# Antibody Fv variants against ribonuclease P protein

The target is the ribonuclease P protein component from Mobiluncus.

Target sequence: MLAKVNRLVKATEYRLVMRRGQRRTQRHFIGFQYWQDSSYPARIGLVVPKKSVRLATRRNLVKRRLRGAVREHLGEFPPGSLTVFLARPAADKVAYRELDSQLESLIAGWQRPQQKN

Starting Fv, numbered sequentially along each chain: VH: QVQLVQSGAEVKKPGASVKVSCKGSGYDLDDQPFHWVRQAPGQRLEWIGEILVLDREAKYNQKFKGRVTLTVDISASTAYMELSSLRSEDTAVYYCARTGGGNLYRSSKIWGQGTLVTVSS VL: DVVMTQSPLSLPVTPGEPASISCRSSQSVLFSNGNIFLNWYLQKPGQSPQLLIYGASYRSSGVPDRFSGSGSGTDFTLKISRVEAEDVGVYYCMQSLEAPRTFGQGTKVEIK

All structures here are modeled, so every effect on binding is a prediction rather than a measurement.

## Heavy-chain Pro33 to Arg, Asp55 to His, Gly101 to Asp; light-chain Ser32 to Asn

Together, these edits are predicted to be strongly deleterious. In the starting template, heavy-chain Pro33 rests against target Asp37, and heavy-chain Asp55 pairs with target Arg43. The candidate cannot be placed reliably, so crowding at Asp37 and a lost ion pair are only possible causes.

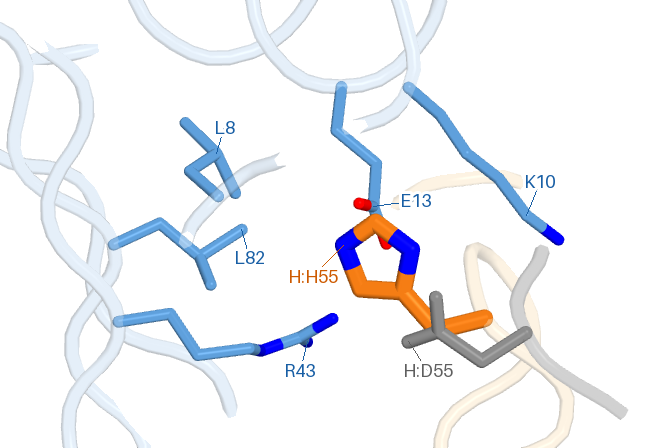
Heavy-chain Asp55 to His is overlaid on the template's pose, old side chain gray and new orange, with target residues including Glu13 and Arg43 in blue. The close-ups each come from a single predicted structure, whose polar contacts are dashed; a bond that most other predictions lack is treated as absent in the text.

## Heavy-chain Asn103 to Thr; light-chain Arg101 to Lys

This pair is predicted to be neutral, and the template stays. Light-chain Lys101 keeps the salt bridge to target Asp37, suggesting that either cation serves. Heavy-chain position 103 trades a backbone hydrogen bond with target Trp35 for a bond to Gln115.

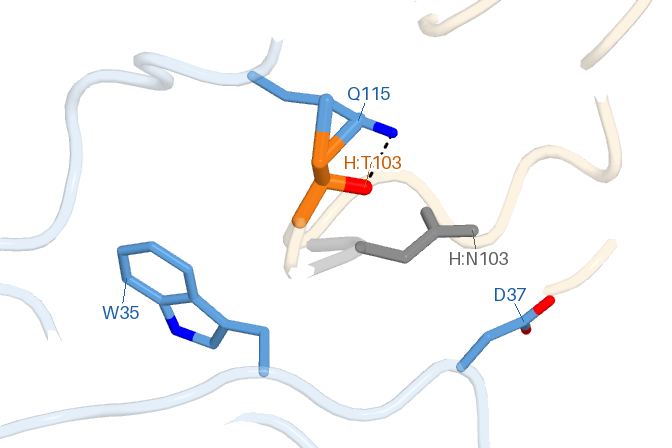
Heavy-chain Asn103 to Thr appears with target Trp35, Asp37 and Gln115.

## Heavy-chain Glu50 to Gly, Asn103 to Pro, Leu104 to Val; light-chain Glu98 to Asp

The candidate ranks far worse and is dropped. In the template, heavy-chain Glu50 hydrogen-bonds to target Ser38 and the Ser39 backbone, while heavy-chain Leu104 lies against target Trp35, Pro78 and Pro113. Shorter side chains could weaken both patches, but no dependable model shows this.

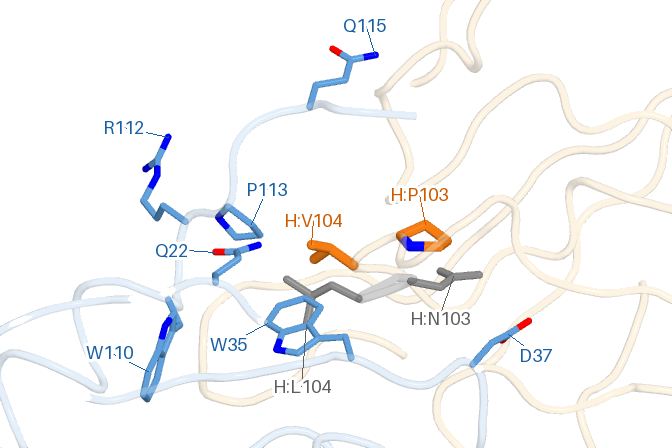
Heavy-chain Leu104 to Val and Asn103 to Pro appear with target Trp35 and Pro113.

## Heavy-chain Ser107 to His

This CDR-H3 edit is predicted to be beneficial and enters the template. Histidine, like serine, only grazes target Asp37, but neighboring heavy-chain Arg106 now settles against that aspartate. The benefit may therefore be indirect, through the loop's shape.

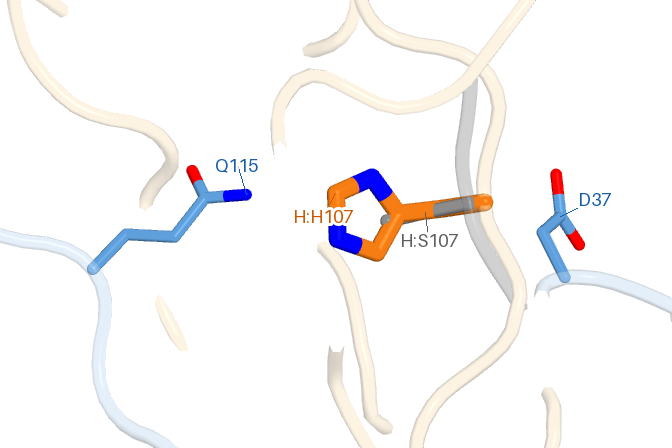
Heavy-chain Ser107 to His is shown with target Asp37 and Gln115.

## Heavy-chain Asp55 to Thr, Gly100 to Leu

Predicted affinity is higher, and both edits are carried forward. In CDR-H2, Asp55 pairs with target Arg43 but sits near the like charge of target Glu13. Uncharged threonine rests against Glu13, while heavy-chain Glu57 takes over the salt bridge. Relief of repulsion is plausible, although Leu100, which lacks a lasting target contact, may also contribute.

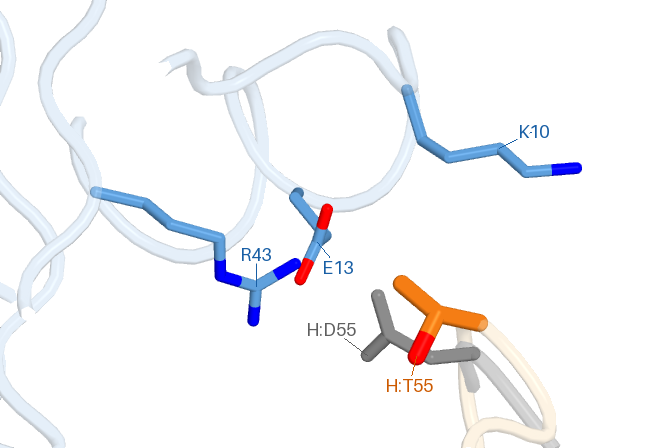
Heavy-chain Asp55 to Thr is shown with target Lys10, Glu13 and Arg43.

## Heavy-chain Gln32 to Asn, Leu52 to Asp; light-chain Ser32 to Ile, Arg101 to Lys

This combination severely underperforms in silico and is discarded. Heavy-chain Gln32 hydrogen-bonds to target Tyr34 and the backbone of Trp35 and Asp37, which shorter asparagine might not reach. Heavy-chain Asp52 would replace a nonpolar contact on target Tyr40 with a charge. Without a trustworthy pose, both explanations remain conjecture.

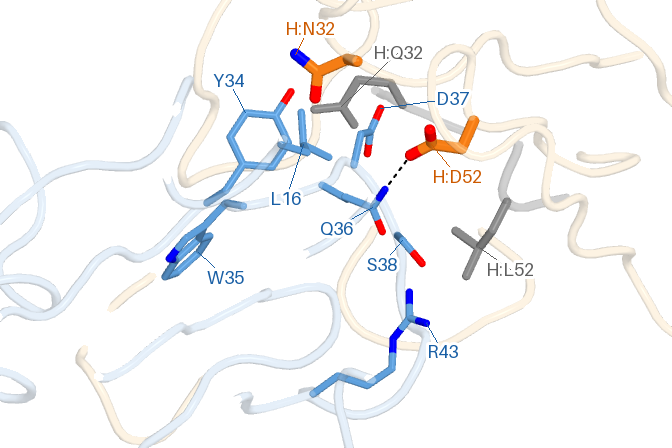
Heavy-chain Gln32 to Asn and Leu52 to Asp appear with target Tyr34 through Ser38.

## Heavy-chain Tyr27 to Glu, His35 to Tyr, Gly102 to Leu; light-chain Arg101 to Ser

Predicted affinity is much lower, so the template stands. There, heavy-chain His35 and light-chain Arg101 both hold target Asp37, and the heavy-chain Gly102 backbone bonds to target Tyr34. Serine cannot supply the salt bridge, and the larger residues may crowd the site, but the candidate's placement is uncertain.

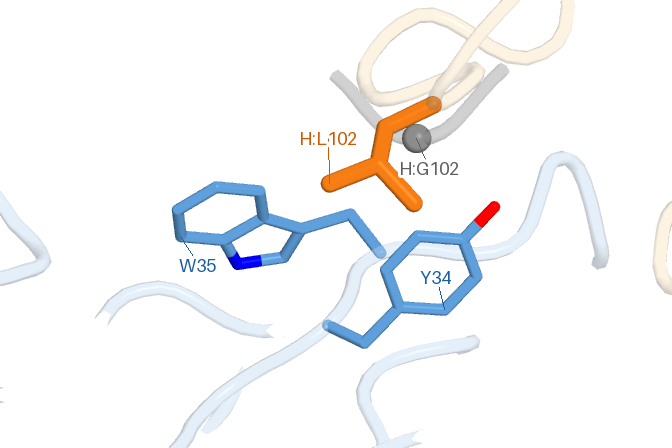
Heavy-chain Gly102 to Leu is overlaid on the template's pose beside target Tyr34 and Trp35.

## Heavy-chain Leu52 to Tyr

Tyrosine alone makes a far poorer predicted binder and is not kept. Leucine lies against target Tyr40, whereas the candidate finds no convincing binding mode. This CDR-H2 position probably has too little room for the ring.

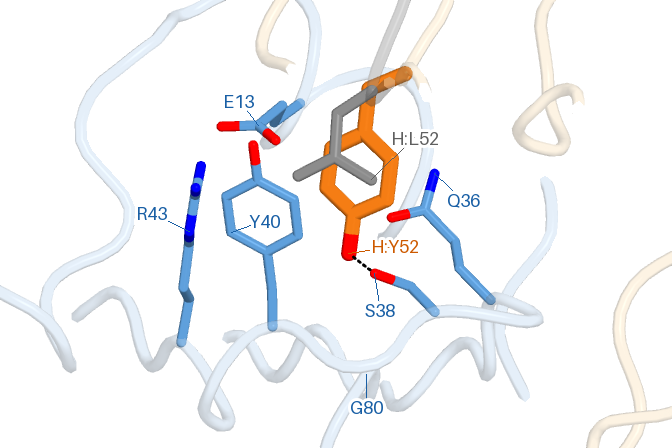
Heavy-chain Leu52 to Tyr appears with target Gln36, Ser38, Tyr40 and Arg43.

## Heavy-chain Leu52 to Gln, Thr55 to Ser, Gly101 to Pro, Leu104 to Arg

The candidate ranks worse and is set aside. Gln52 gains hydrogen bonds to target Gln36 and Ser38, and Arg104 to the target backbone at Gln111 and Arg112. However, the leucine contact on target Tyr40 disappears, as do the heavy-chain Glu57 salt bridge and Gly102 hydrogen bond. The new polar contacts apparently fail to repay those losses.

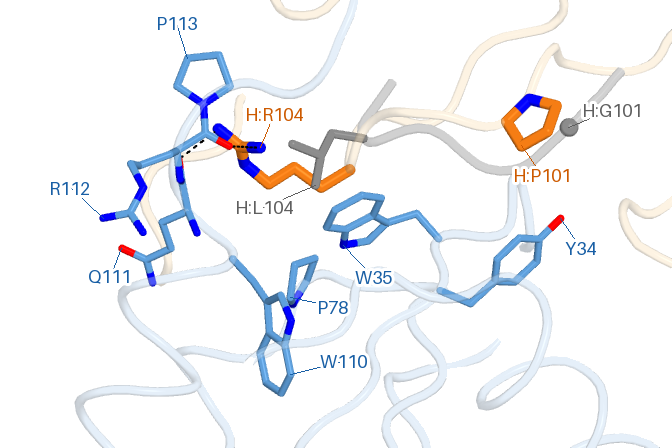
Heavy-chain Leu104 to Arg and Gly101 to Pro appear with target Tyr34, Trp35, Gln111 and Arg112.

## Light-chain Ser32 to Arg

Predicted affinity is essentially unchanged, and serine stays. Serine skims target Gly75, while arginine lies along Gly75 and Glu76. It forms no salt bridge with the glutamate, which may be why the extra contact adds little.

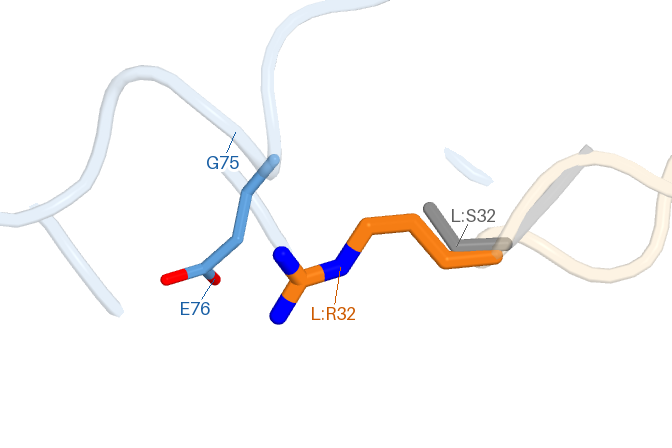
Light-chain Ser32 to Arg is shown with target Gly75 and Glu76.

## Heavy-chain Gln32 to Arg

This CDR-H1 edit is predicted to be neutral and is not adopted. Arginine keeps the hydrogen bond to the target Trp35 backbone and leans on Tyr34, but gives up glutamine's other hydrogen bonds. Heavy-chain Asp31 loses its salt bridge to target Arg20 while gaining a bond to Gln36. The changes seem to balance.

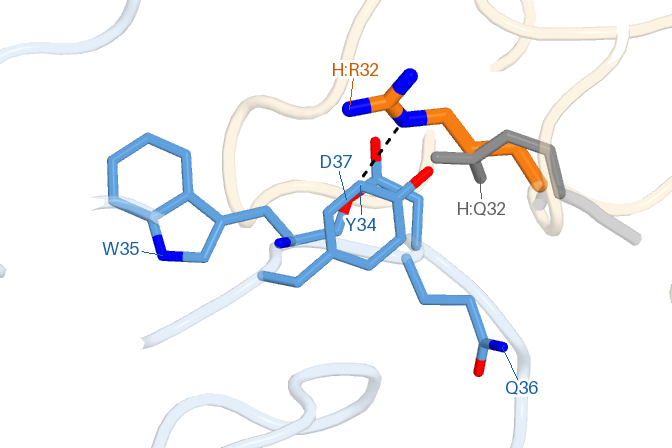
Heavy-chain Gln32 to Arg is shown with target Tyr34 through Asp37.

## Heavy-chain Val53 to Thr, Arg106 to Leu, His107 to Pro; light-chain Asn35 to Phe

This candidate outperforms the template in silico and replaces it. Light-chain Phe35 meets target Pro113, where asparagine has no stable contact. Leu106 and Pro107 only brush the target and Thr53 stays clear, but heavy-chain Tyr105 now reaches target Trp35 and Pro78. The heavy-chain Ser108 backbone bonds to target Asp37 as heavy-chain His35 and position 106 give up contacts there.

Aromatic rings suit the nonpolar faces of proline and tryptophan, and Pro107 may help by reshaping CDR-H3. No single edit can be credited.

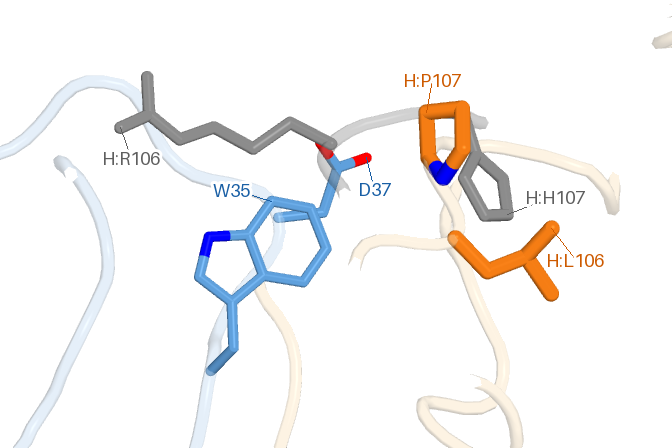
Heavy-chain Arg106 to Leu and His107 to Pro appear with target Trp35 and Asp37, the previous binder overlaid on the new pose.

## Heavy-chain Thr55 to Ser, Thr99 to Arg, Leu106 to Val, Ser108 to Thr

The set is predicted to be deleterious, leaving the template in place. Arg99 adds contact with target Trp35, and Thr108 preserves the bonds to target Asp37. Yet Ser55 lets go of target Glu13, and heavy-chain Asp31 loses interactions with target Leu16, Arg20 and Tyr34. These losses may outweigh the gains.

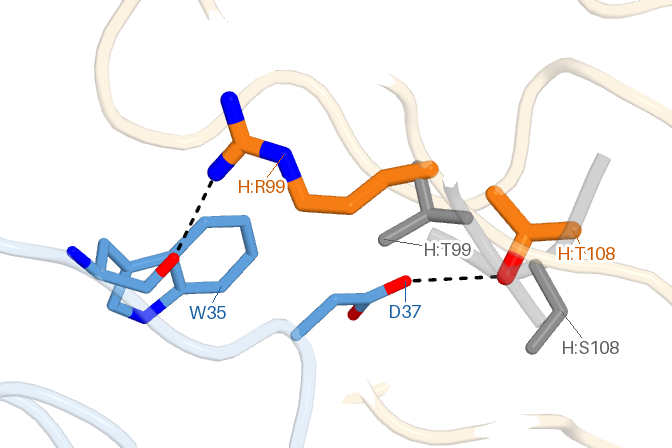
Heavy-chain Thr99 to Arg and Ser108 to Thr appear with target Trp35 and Asp37.

## Heavy-chain Leu106 to Arg

With arginine restored, the candidate ranks about level, and leucine remains. Either side chain makes only glancing contact with target Trp35 and Asp37. The gain that accompanied Leu106 thus probably comes from its companion edits.

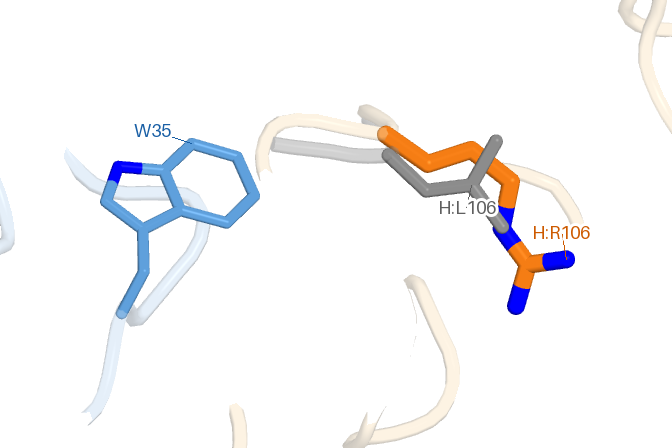
Heavy-chain Leu106 to Arg is shown with target Trp35.

## Heavy-chain Glu50 to Tyr; light-chain Arg59 to Gln

The result is a much poorer predicted binder and is rejected. Tyrosine loses glutamate's hydrogen bonds to target Ser38 and Ser39, the Fv shifts, and both CDR-H1 salt bridges to target Arg20 break. Light-chain position 59 has no persistent contact in either form, making the heavy-chain edit the likelier cause.

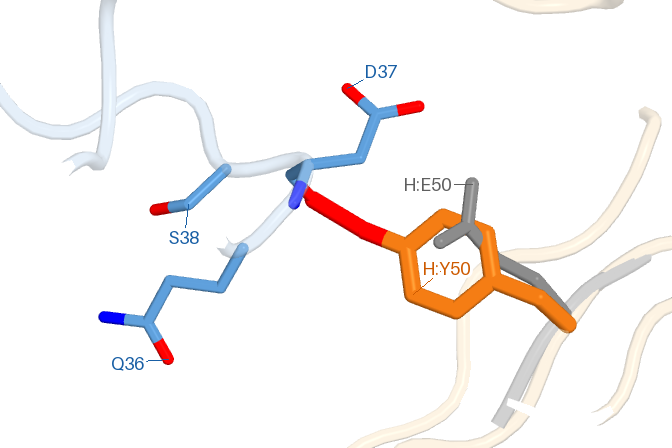
Heavy-chain Glu50 to Tyr appears with target Gln36 through Ser38, the template overlaid on the new pose.

## Heavy-chain Thr55 to Ser, Leu106 to Ile

Predicted affinity is lower, and neither edit is kept. Ser55 exchanges contact with target Glu13 for a backbone hydrogen bond to Lys10. Ile106 hardly meets the target, but several light-chain contacts with target Arg112 and Pro113 vanish. Every candidate carrying Ser55 ranks worse, hinting that threonine's methyl group matters, though that edit is never tested alone.

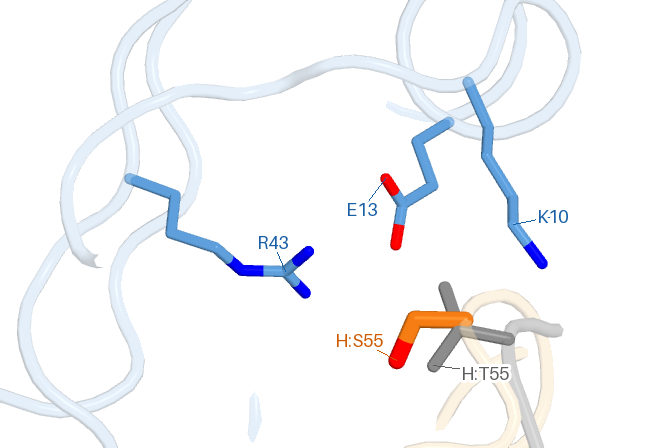
Heavy-chain Thr55 to Ser is shown with target Lys10, Glu13 and Arg43.

## The final template

The best design carries heavy-chain Val53 to Thr, Asp55 to Thr, Gly100 to Leu, Arg106 to Leu and Ser107 to Pro (by way of His), plus light-chain Asn35 to Phe. It ranks far better than the start, with a confidently modeled interface.

Final sequence: VH: QVQLVQSGAEVKKPGASVKVSCKGSGYDLDDQPFHWVRQAPGQRLEWIGEILTLTREAKYNQKFKGRVTLTVDISASTAYMELSSLRSEDTAVYYCARTLGGNLYLPSKIWGQGTLVTVSS VL: DVVMTQSPLSLPVTPGEPASISCRSSQSVLFSNGFIFLNWYLQKPGQSPQLLIYGASYRSSGVPDRFSGSGSGTDFTLKISRVEAEDVGVYYCMQSLEAPRTFGQGTKVEIK

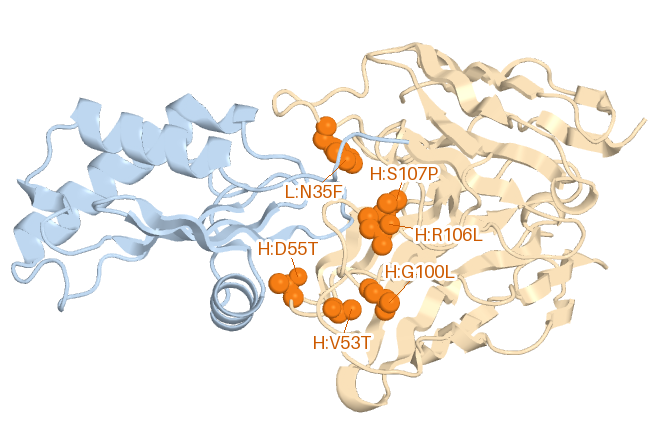
The final complex shows the target in pale blue, the binder in pale orange and the changed side chains as orange spheres.

## What the predictions favor

The predictions favor close polar recognition of the target's Asp37 to Ser39 loop: a cation at light-chain 101, hydrogen bonds from heavy-chain His35 and Ser108, and glutamate at heavy-chain 50. Nearby, they favor leucine at heavy-chain 52 against target Tyr40 and uncharged threonine at heavy-chain 55 beside target Glu13. Heavy-chain acids meet the target's arginines, Asp28 and Asp31 at Arg20 and Glu57 at Arg43.

The target's nonpolar Trp35, Pro78, Pro79 and Pro113 appear to suit aromatic partners, including heavy-chain Tyr105 and light-chain Phe31, Phe35 and Phe37. Arginine is tolerated, without predicted gain, at heavy-chain 32 and 106 and light-chain 32.

The clearest edit to avoid is heavy-chain Leu52 to Tyr. Combined edits also argue, less firmly, against replacing heavy-chain Glu50, placing serine at heavy-chain 55, or removing the positive charge that faces target Asp37.